# Side-chain replacements in a nanobody directed at a phosphoesterase

A loop aspartate places a negative charge beside a patch of nonpolar strand residues on the target, a phosphoesterase from the Terrabacteria group. The binder modelled at this site is a nanobody (VHH) of 122 residues. All structures and outcomes here are computed, and none is measured in an assay.

Target sequence: MATIGVLSDTHLPKKGPQLPGIVLDKLQGVDLILHAGDLTTVSVLQSLTQIAPVQAVAGNVDPPELAAQLGWTRIVNVAGNRIGLTHGHLGHGKSTPERAWNTFAGQRTDIIIFGHSHISHEEWRDGVLLLNPGSPTDKRRQPNFSFCLLHISQQIEIEWVFFV

Starting binder: EVQLVESGGGLVQPGGSLRLSCAASGFTIRSYVVGWFRQAPGQEREFVAWIVGSANITMYSDSAKGRFTISRDNAKNTVYLQMNSLKPEDTGVYFCAKGNPRSTERSSYDSWGQGTQVTVSS

Computed backbone of the complex, before any changes:
């Protein structure tokens, strides 16, 4: 079993001096952390790497230097599952989920993780999990801040963390 | 003392295969990120693949996808790189490296092997 921390749209330092304690506590012991963009500073990556290896992509408001370092898409293999990571601000489609979906068109994926909208999203489409963890720091109009953990073995289990 | 010893390099024709081994001592590969990098003459070391020793999690560079497979044998404390469909562009010195268990970035790899030469030419 592999346990993956999934978060997006942290927007630090604008949305606070550091990641919330509940995020750091829940991420303890995970095997990998995925960040779907809009960090917006390297210190977010530094904080997360104290916990586990981190793979991140850039979002639309990340500084150009950071965006050049991170790139716009990544694919990670977890226990035979291919996970596509993108922010969801690029690509074809009228909505963020459609842009994320279309970003990996023509590639086999089992999970697509995206961000950008700050809206938690869990959808199974054609056998692929399309997932947005929301934001742990900037909930906008959502009732809760959010992020999630993926537990991957023969099955994919999502553990949502919603908090105020 | 942390040591990483690469082996399995050699001369191979285009389309051929090689299996590289990285024997680790002084640390348990299960507890760390272990990566393969390569360096062609006059180039910087470039990422090839990594594996997280605590789980079966891997990532490949674009040039390695579909052709290379990284794996591990925890009992032998050894990481492997199976390279298939080799091309002249794959020529270089291949290094394995121990990473911080909390980082997969190149700058967080704190121990490197001496490398093994891979040459792909007819």
């Amino acid at each position: 079993m592999a346990t993956i921390g999934v978060l997006s749209d942290t927007h630090l330092p604008k949305k606070g001096p550091q990641l919330p304690g509940i995020v750091l506590d829940k991420l303890q012991g995970v095997d990998l952390i995925l960040h779907a963009g809009d960090l917006t500073t390297v210190s977010v990556l530094q904080s997360l790497t104290q916990i586990a290896p981190v793979q991140a992509v850039a979002g639309n408001v990340d500084p150009p230097e950071l965006a050049a370092q991170l790139g716009w898409t990544r694919i990670v293999n977890v226990a035979g599952n291919r996970i596509g990571l993108t922010h969801g601000h690029l690509g074809h489609g009228k909505s963020t989920p459609e842009r994320a979906w279309n970003t990996f068109a023509g590639q086999r994926t089992d999970i697509i993780i995206f961000g950008h909208s700050h809206i938690s999203h869990e959808e199974w489409r054609d056998g692929v999990l399309l997932l947005n963890p929301g934001s742990p720091t900037d909930k906008r109009r959502q009732p809760n801040f959010s992020f999630c953990l993926l537990h991957i073995s023969q099955q994919i289990e999502i553990e949502w963390v919603f908090f105020v | 003392e942390v040591q990483l010893v690469e082996s399995g390099g050699g001369l191979v024709q285009p389309g051929g295969s090689l299996r590289l081994s990285c024997a680790a001592s002084g640390f348990t590969i299960r507890s760390y990120v272990v990566g393969w990098f390569r360096q062609a003459p006059g180039q910087e070391r470039e990422f090839v693949a990594w594996i997280v020793g605590s789980a079966n999690i891997t990532m490949y560079s674009d040039s390695a996808k579909g052709r290379f497979t990284i794996s591990r044998d925890n009992a032998k404390n050894t990481v492997y790189l199976q390279m298939n469909s080799l091309k002249p562009e794959d020529t270089g010195v291949y290094f394995c490296a121990k990473g911080n268990p909390r980082s997969t970035e190149r700058s967080s790899y704190d121990s490197w092997g001496q490398g093994t030469q891979v040459t792909v030419s007819s």

Numbering runs sequentially along each chain, without an antibody scheme. Each trial alters the parent, meaning the best binder so far.

At the start, the binder's CDR2 supplies most contacts, reaching target Asp31, the neighbouring nonpolar patch and the stretch from Arg74 to Ala79. Binder Val33 in CDR1 meets target Pro53, and binder Arg102 in CDR3 meets target Thr49.

## Trial 1: p.Val52Asn/p.Pro101Val

In the modelled complex, p.Val52Asn/p.Pro101Val is a strongly affinity-reducing change. In the parent, Val52 (CDR2) and Pro101 (CDR3) both graze target Pro53, whereas the variant cannot be placed reliably. Added polarity or lost loop rigidity could be responsible, but the two effects are not separated.

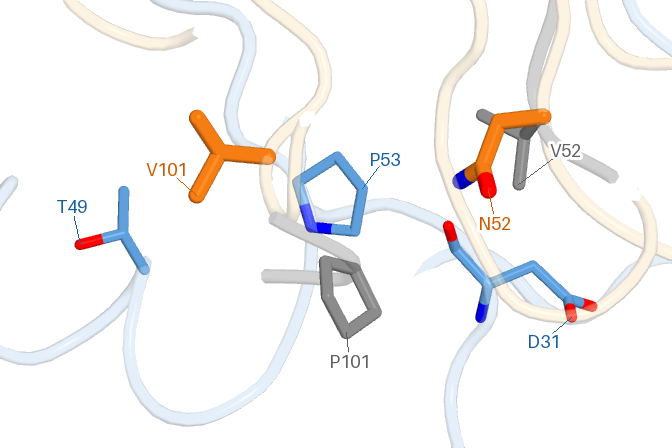
The p.Val52Asn/p.Pro101Val variant is overlaid on the parent's pose, with old side chains gray, new ones orange, and target Asp31, Thr49 and Pro53 blue. In every panel, a dashed line is a polar contact in that particular model; the text follows the consensus of the predictions, so the two can differ.

## Trial 2: p.Pro101Arg/p.Thr104Arg

Once p.Pro101Arg/p.Thr104Arg is made, the predicted interaction is severely undermined. Binder Pro101 only skims target Pro53, binder Thr104 has no consistent partner, and the variant's position is uncertain. Both trials that remove the proline fare badly, suggesting that it shapes CDR3, although neither isolates it.

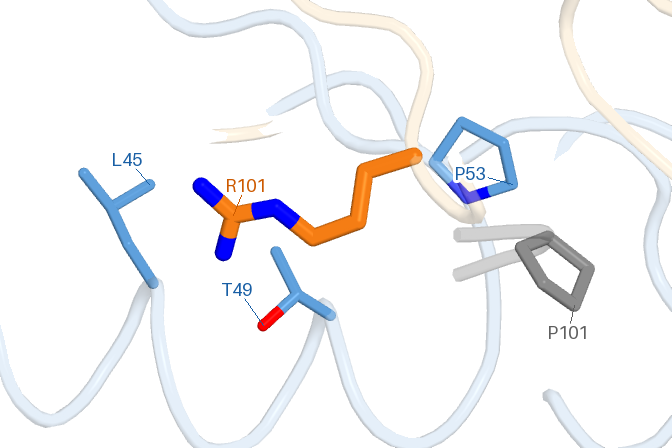
The p.Pro101Arg replacement is overlaid on the parent's pose near target Leu45, Thr49 and Pro53.

## Trial 3: p.Ile57Lys/p.Thr58Gln

Compared with the parent, the binder carrying p.Ile57Lys/p.Thr58Gln shows a large loss of predicted affinity. In the parent's CDR2, Ile57 nestles among target Ala2, Ile4, Asp31, Leu32 and Val78, while Thr58 shares a main-chain hydrogen bond with target Asn77. No dependable arrangement emerges for the variant. Burying a charge among mostly nonpolar neighbours is a likely cost, though the glutamine may contribute.

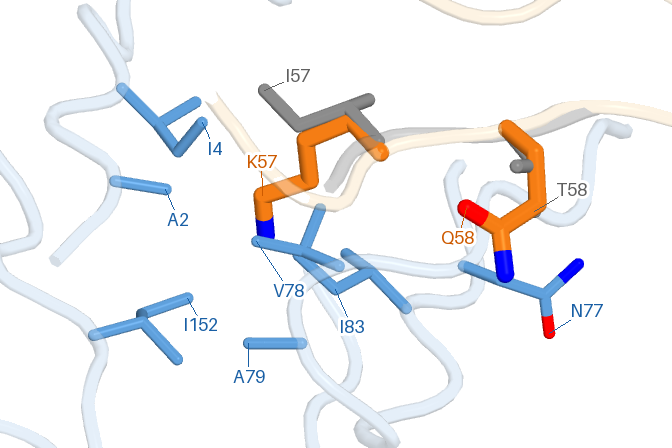
The p.Ile57Lys/p.Thr58Gln variant is overlaid on the parent's pose beside target Ala2, Ile4, Asn77, Val78 and Ala79.

## Trial 4: p.Arg102Ser

For predicted binding, p.Arg102Ser is harmful. The parent's arginine lies against target Thr49, while the serine variant has no well-defined placement. Serine is probably too short to span the gap from CDR3 to this target helix.

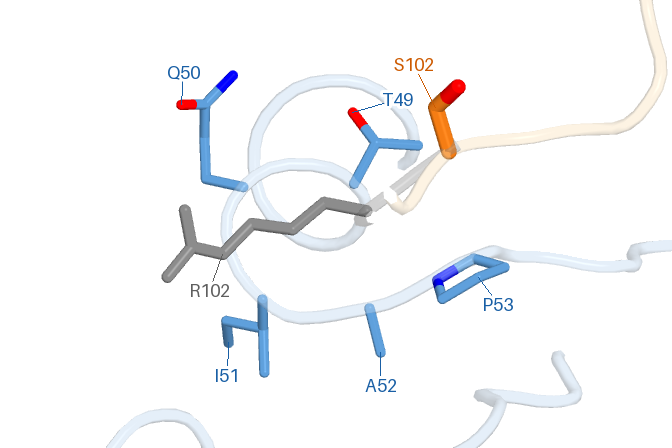
The p.Arg102Ser variant is overlaid on the parent's pose beside target Thr49 through Pro53.

## Trial 5: p.Val52Tyr

The p.Val52Tyr variant is expected to bind about as strongly as the parent. Valine only brushes target Asp31 and Pro53, whereas tyrosine rests against the proline. Binder Thr58 gains a hydrogen bond to target Asn77, and the main-chain bond to target Ala79 passes from binder Asn56 to Ala55. However, binder Val33 loses target Pro53, and binder Ala55 loses target Asp31. Gains and losses appear to cancel, and valine stays.

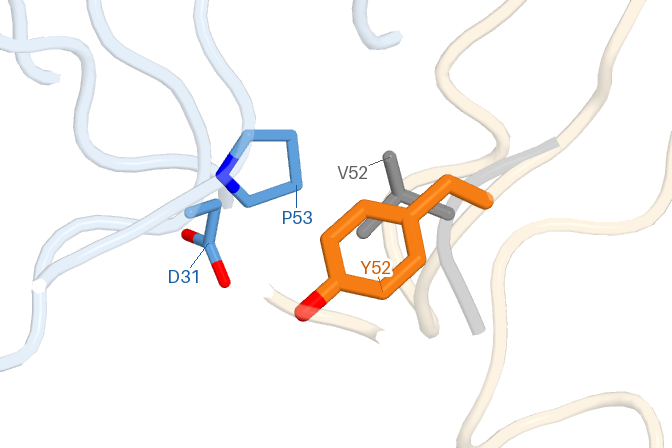
The p.Val52Tyr replacement is shown with target Asp31 and Pro53.

## Trial 6: p.Trp50Gln

In the computed complex, p.Trp50Gln sharply reduces affinity. The CDR2 tryptophan lies against Gln55 on a target strand, and without it the binder's orientation is unresolved. The smaller, flexible glutamine presumably cannot reproduce the broad surface of the indole ring.

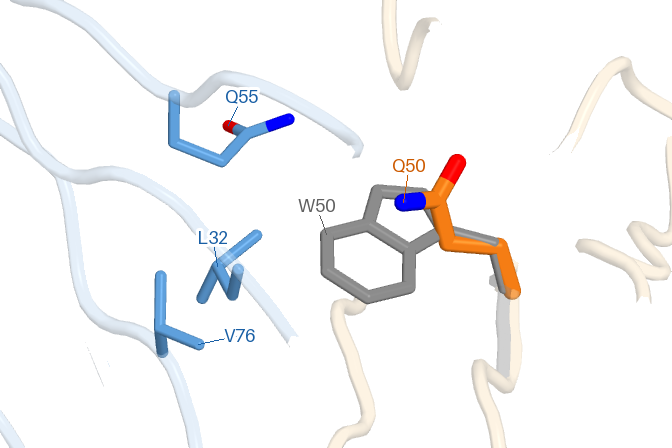
The p.Trp50Gln variant is overlaid on the parent's pose near target Leu32, Gln55 and Val76.

## Trial 7: p.Ser54Arg/p.Thr104Ser

With p.Ser54Arg/p.Thr104Ser in place, the modelled interaction is greatly weakened. Binder Ser54, in CDR2, hydrogen-bonds to target Asp31 in the parent, while binder Thr104 makes no lasting contact. Arginine could in principle pair with the aspartate, but no trustworthy geometry supports this. Either replacement could cause the loss.

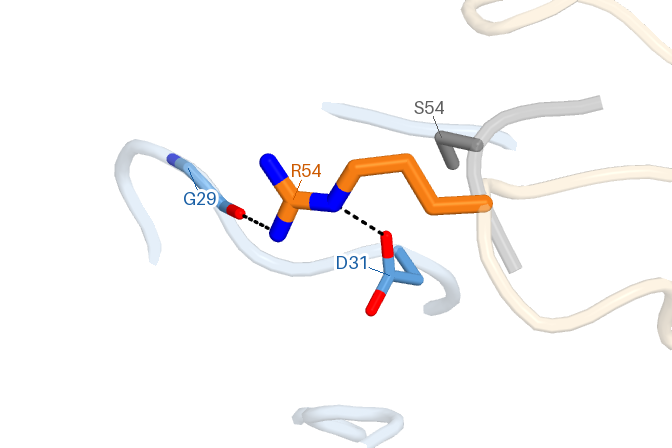
The p.Ser54Arg replacement is shown with target Gly29 and Asp31.

## Trial 8: p.Ser54Ile

Relative to the parent, the binder carrying p.Ser54Ile shows a steep loss of computed affinity. Isoleucine lacks the hydroxyl with which serine can bond to target Asp31, and the variant finds no settled position. A branched hydrocarbon probably makes a poor neighbour for the carboxylate.

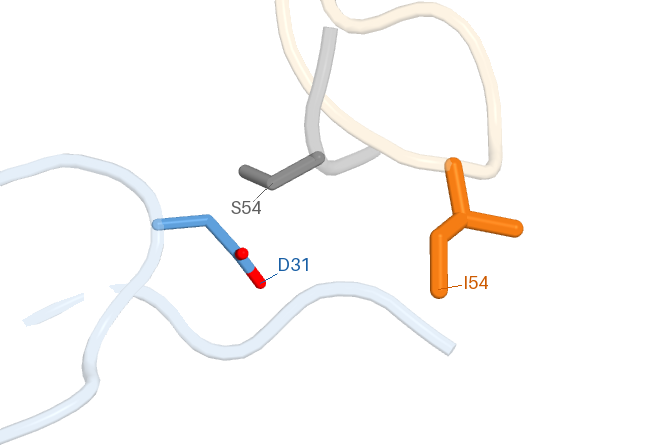
The p.Ser54Ile variant is overlaid on the parent's pose beside target Asp31.

## Trial 9: p.Ser54Lys

For predicted binding, p.Ser54Lys is highly beneficial, and the variant becomes the parent. Serine's hydrogen bond to target Asp31 gives way to a glancing contact. Binder Thr58 gains a hydrogen bond to target Asn77, while binder Val33, Asn56 and Ile57 lose their respective contacts with target Pro53, Ala79 and Ala2.

These contacts do not explain so large a gain. Unlike isoleucine, lysine may offer a loose electrostatic attraction to the aspartate. Positive charge is no guarantee, however, since arginine fares badly here when accompanied by p.Thr104Ser.

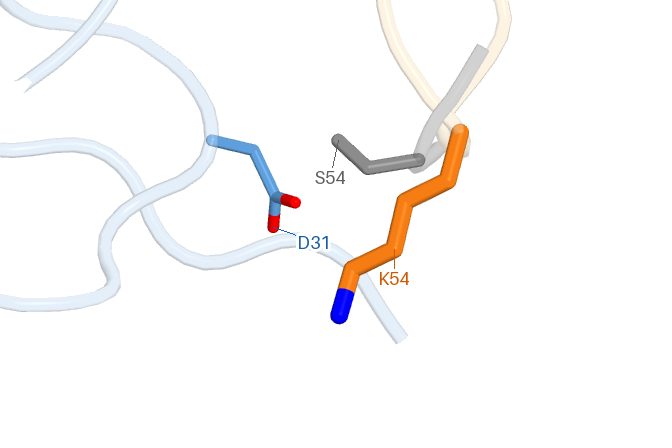
The p.Ser54Lys replacement is shown with target Asp31.

## Trial 10: p.Met59Val

The p.Met59Val variant is predicted to bind far less strongly than the parent. Binder Met59, in CDR2, leans on Arg74 of a target strand, but the variant's contacts cannot be assigned with confidence. Short, β-branched valine probably lacks the reach and flexibility to lie along the arginine.

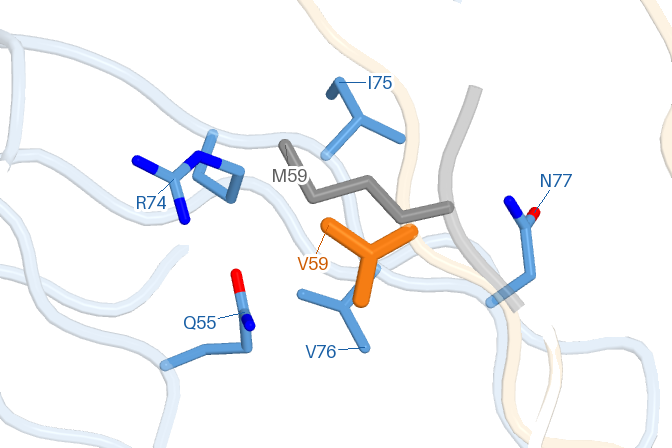
The p.Met59Val replacement is shown with target Gln55 and Arg74 through Asn77.

## Trial 11: p.Glu105Asp

In the modelled complex, p.Glu105Asp is a strongly affinity-reducing change. Binder Glu105, in CDR3, makes only marginal contact with target Gln69, and the variant has no reliable placement. The replacement keeps the charge and removes one methylene, so length may matter, but the slight contact does not account for the effect.

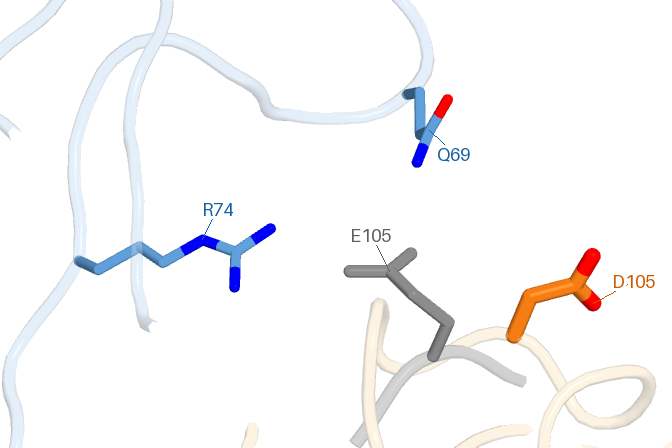
The p.Glu105Asp variant is overlaid on the parent's pose near target Gln69 and Arg74.

## Trial 12: p.Ile29Val

Once p.Ile29Val is made, the predicted interaction is strengthened, and the replacement is carried forward. Neither side chain at this CDR1 position consistently meets the target, so contacts offer no explanation. The smaller residue may alter how the loop sits within the nanobody.

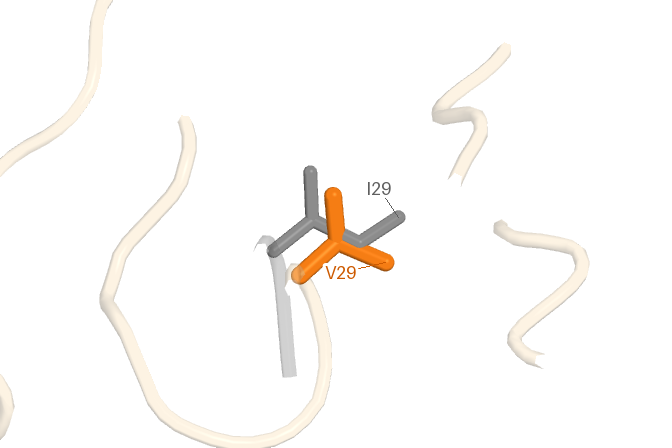
The p.Ile29Val replacement is shown, with no target residue near enough to draw.

## Trial 13: p.Ile57Asn/p.Met59Asn

Compared with the parent, the binder carrying p.Ile57Asn/p.Met59Asn shows a large loss of predicted affinity. The parent's Ile57 sits against target Asp31, Leu32 and Val78, and its Met59 against target Arg74. How the variant would dock is unclear. Short polar amides probably substitute poorly for these nonpolar side chains, though their separate costs are unknown.

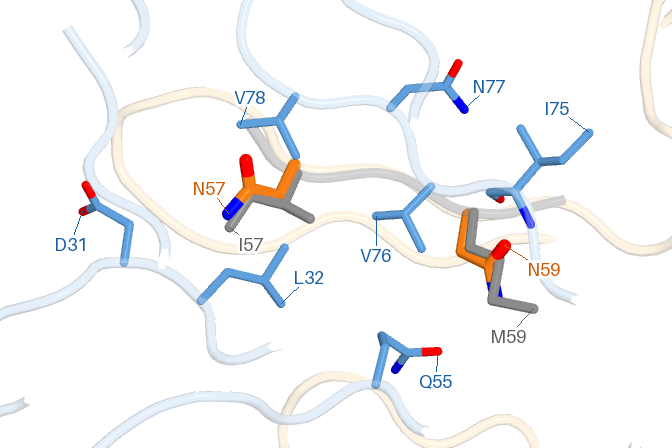
The p.Ile57Asn/p.Met59Asn variant is overlaid on the parent's pose near target Asp31, Leu32, Gln55 and Ile75 through Val78.

## Trial 14: p.Arg102Lys

For computed binding, p.Arg102Lys is harmful. In the current parent, Arg102 hydrogen-bonds to the backbone of target Thr49 and lies across Thr49, Gln50, Ala52 and Pro53. Lysine instead bonds to the backbone of target Gln50 and contacts Gln50, Ile51 and Ala52, while binder Ala55 loses target Asp31. Because serine and lysine both fall short, arginine's long reach and flat guanidinium group appear to matter beyond charge alone.

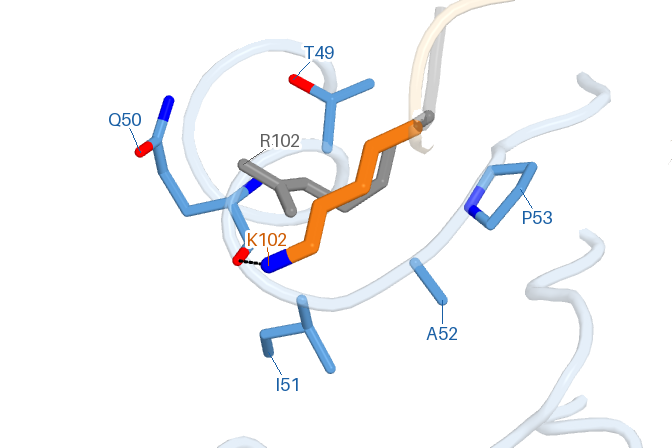
The p.Arg102Lys replacement is shown with target Thr49 through Pro53.

## Trial 15: p.Asn56Ser/p.Asn100Gly

The p.Asn56Ser/p.Asn100Gly variant is expected to bind more strongly than the parent, and both replacements are kept. Before and after, binder position 56 (CDR2) just brushes target Asn77, and binder position 100 (CDR3) has no regular target partner. The contacts leave the gain unexplained. Smaller residues may ease loop strain, but neither can be credited separately.

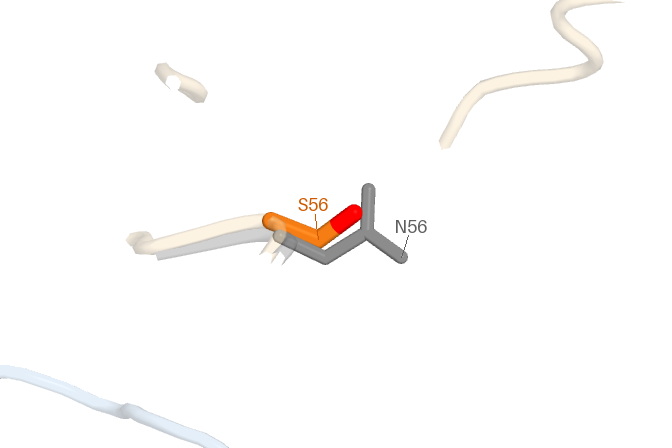
The p.Asn56Ser replacement is shown, with no target residue near enough to draw.

## The design carrying p.Ile29Val/p.Ser54Lys/p.Asn56Ser/p.Asn100Gly

The best design combines the replacements from trials 9, 12 and 15. It ranks far above the start in predicted binding, and its interface is modelled with confidence.

Final binder: EVQLVESGGGLVQPGGSLRLSCAASGFTVRSYVVGWFRQAPGQEREFVAWIVGKASITMYSDSAKGRFTISRDNAKNTVYLQMNSLKPEDTGVYFCAKGGPRSTERSSYDSWGQGTQVTVSS

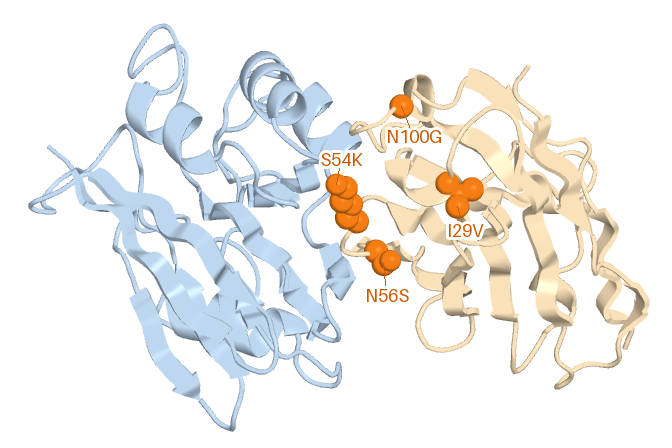
The final complex shows the target in pale blue, the binder in pale orange, and the side chains of p.Ile29Val/p.Ser54Lys/p.Asn56Ser/p.Asn100Gly as orange spheres.

## What this target wants from a binder

The predictions favor a CDR2 with substantial nonpolar side chains: Trp50 against target Gln55, Ile57 against target Asp31, Leu32 and Val78, and Met59 against target Arg74. Binder Thr58 adds hydrogen bonds to target Asn77, and binder Ala55 meets target Asp31. Binder position 52, facing target Pro53, accepts valine or, in the starting background, tyrosine. At binder position 54, near the aspartate, lysine is preferred to serine.

In CDR3, they favor Arg102 across the target surface from Thr49 to Pro53, together with Glu105 and probably Pro101. Binder Thr104 hydrogen-bonds to target Gln55 in the final model. The binder's smaller Val29 and paired Ser56 and Gly100 are also favored, despite little or no target contact.

The predictions argue against isoleucine at binder position 54, shrinking Trp50 or Met59, and probably charged or polar residues at position 57. Even conservative exchanges are best avoided at binder Arg102 and Glu105, where preserving charge does not preserve predicted affinity.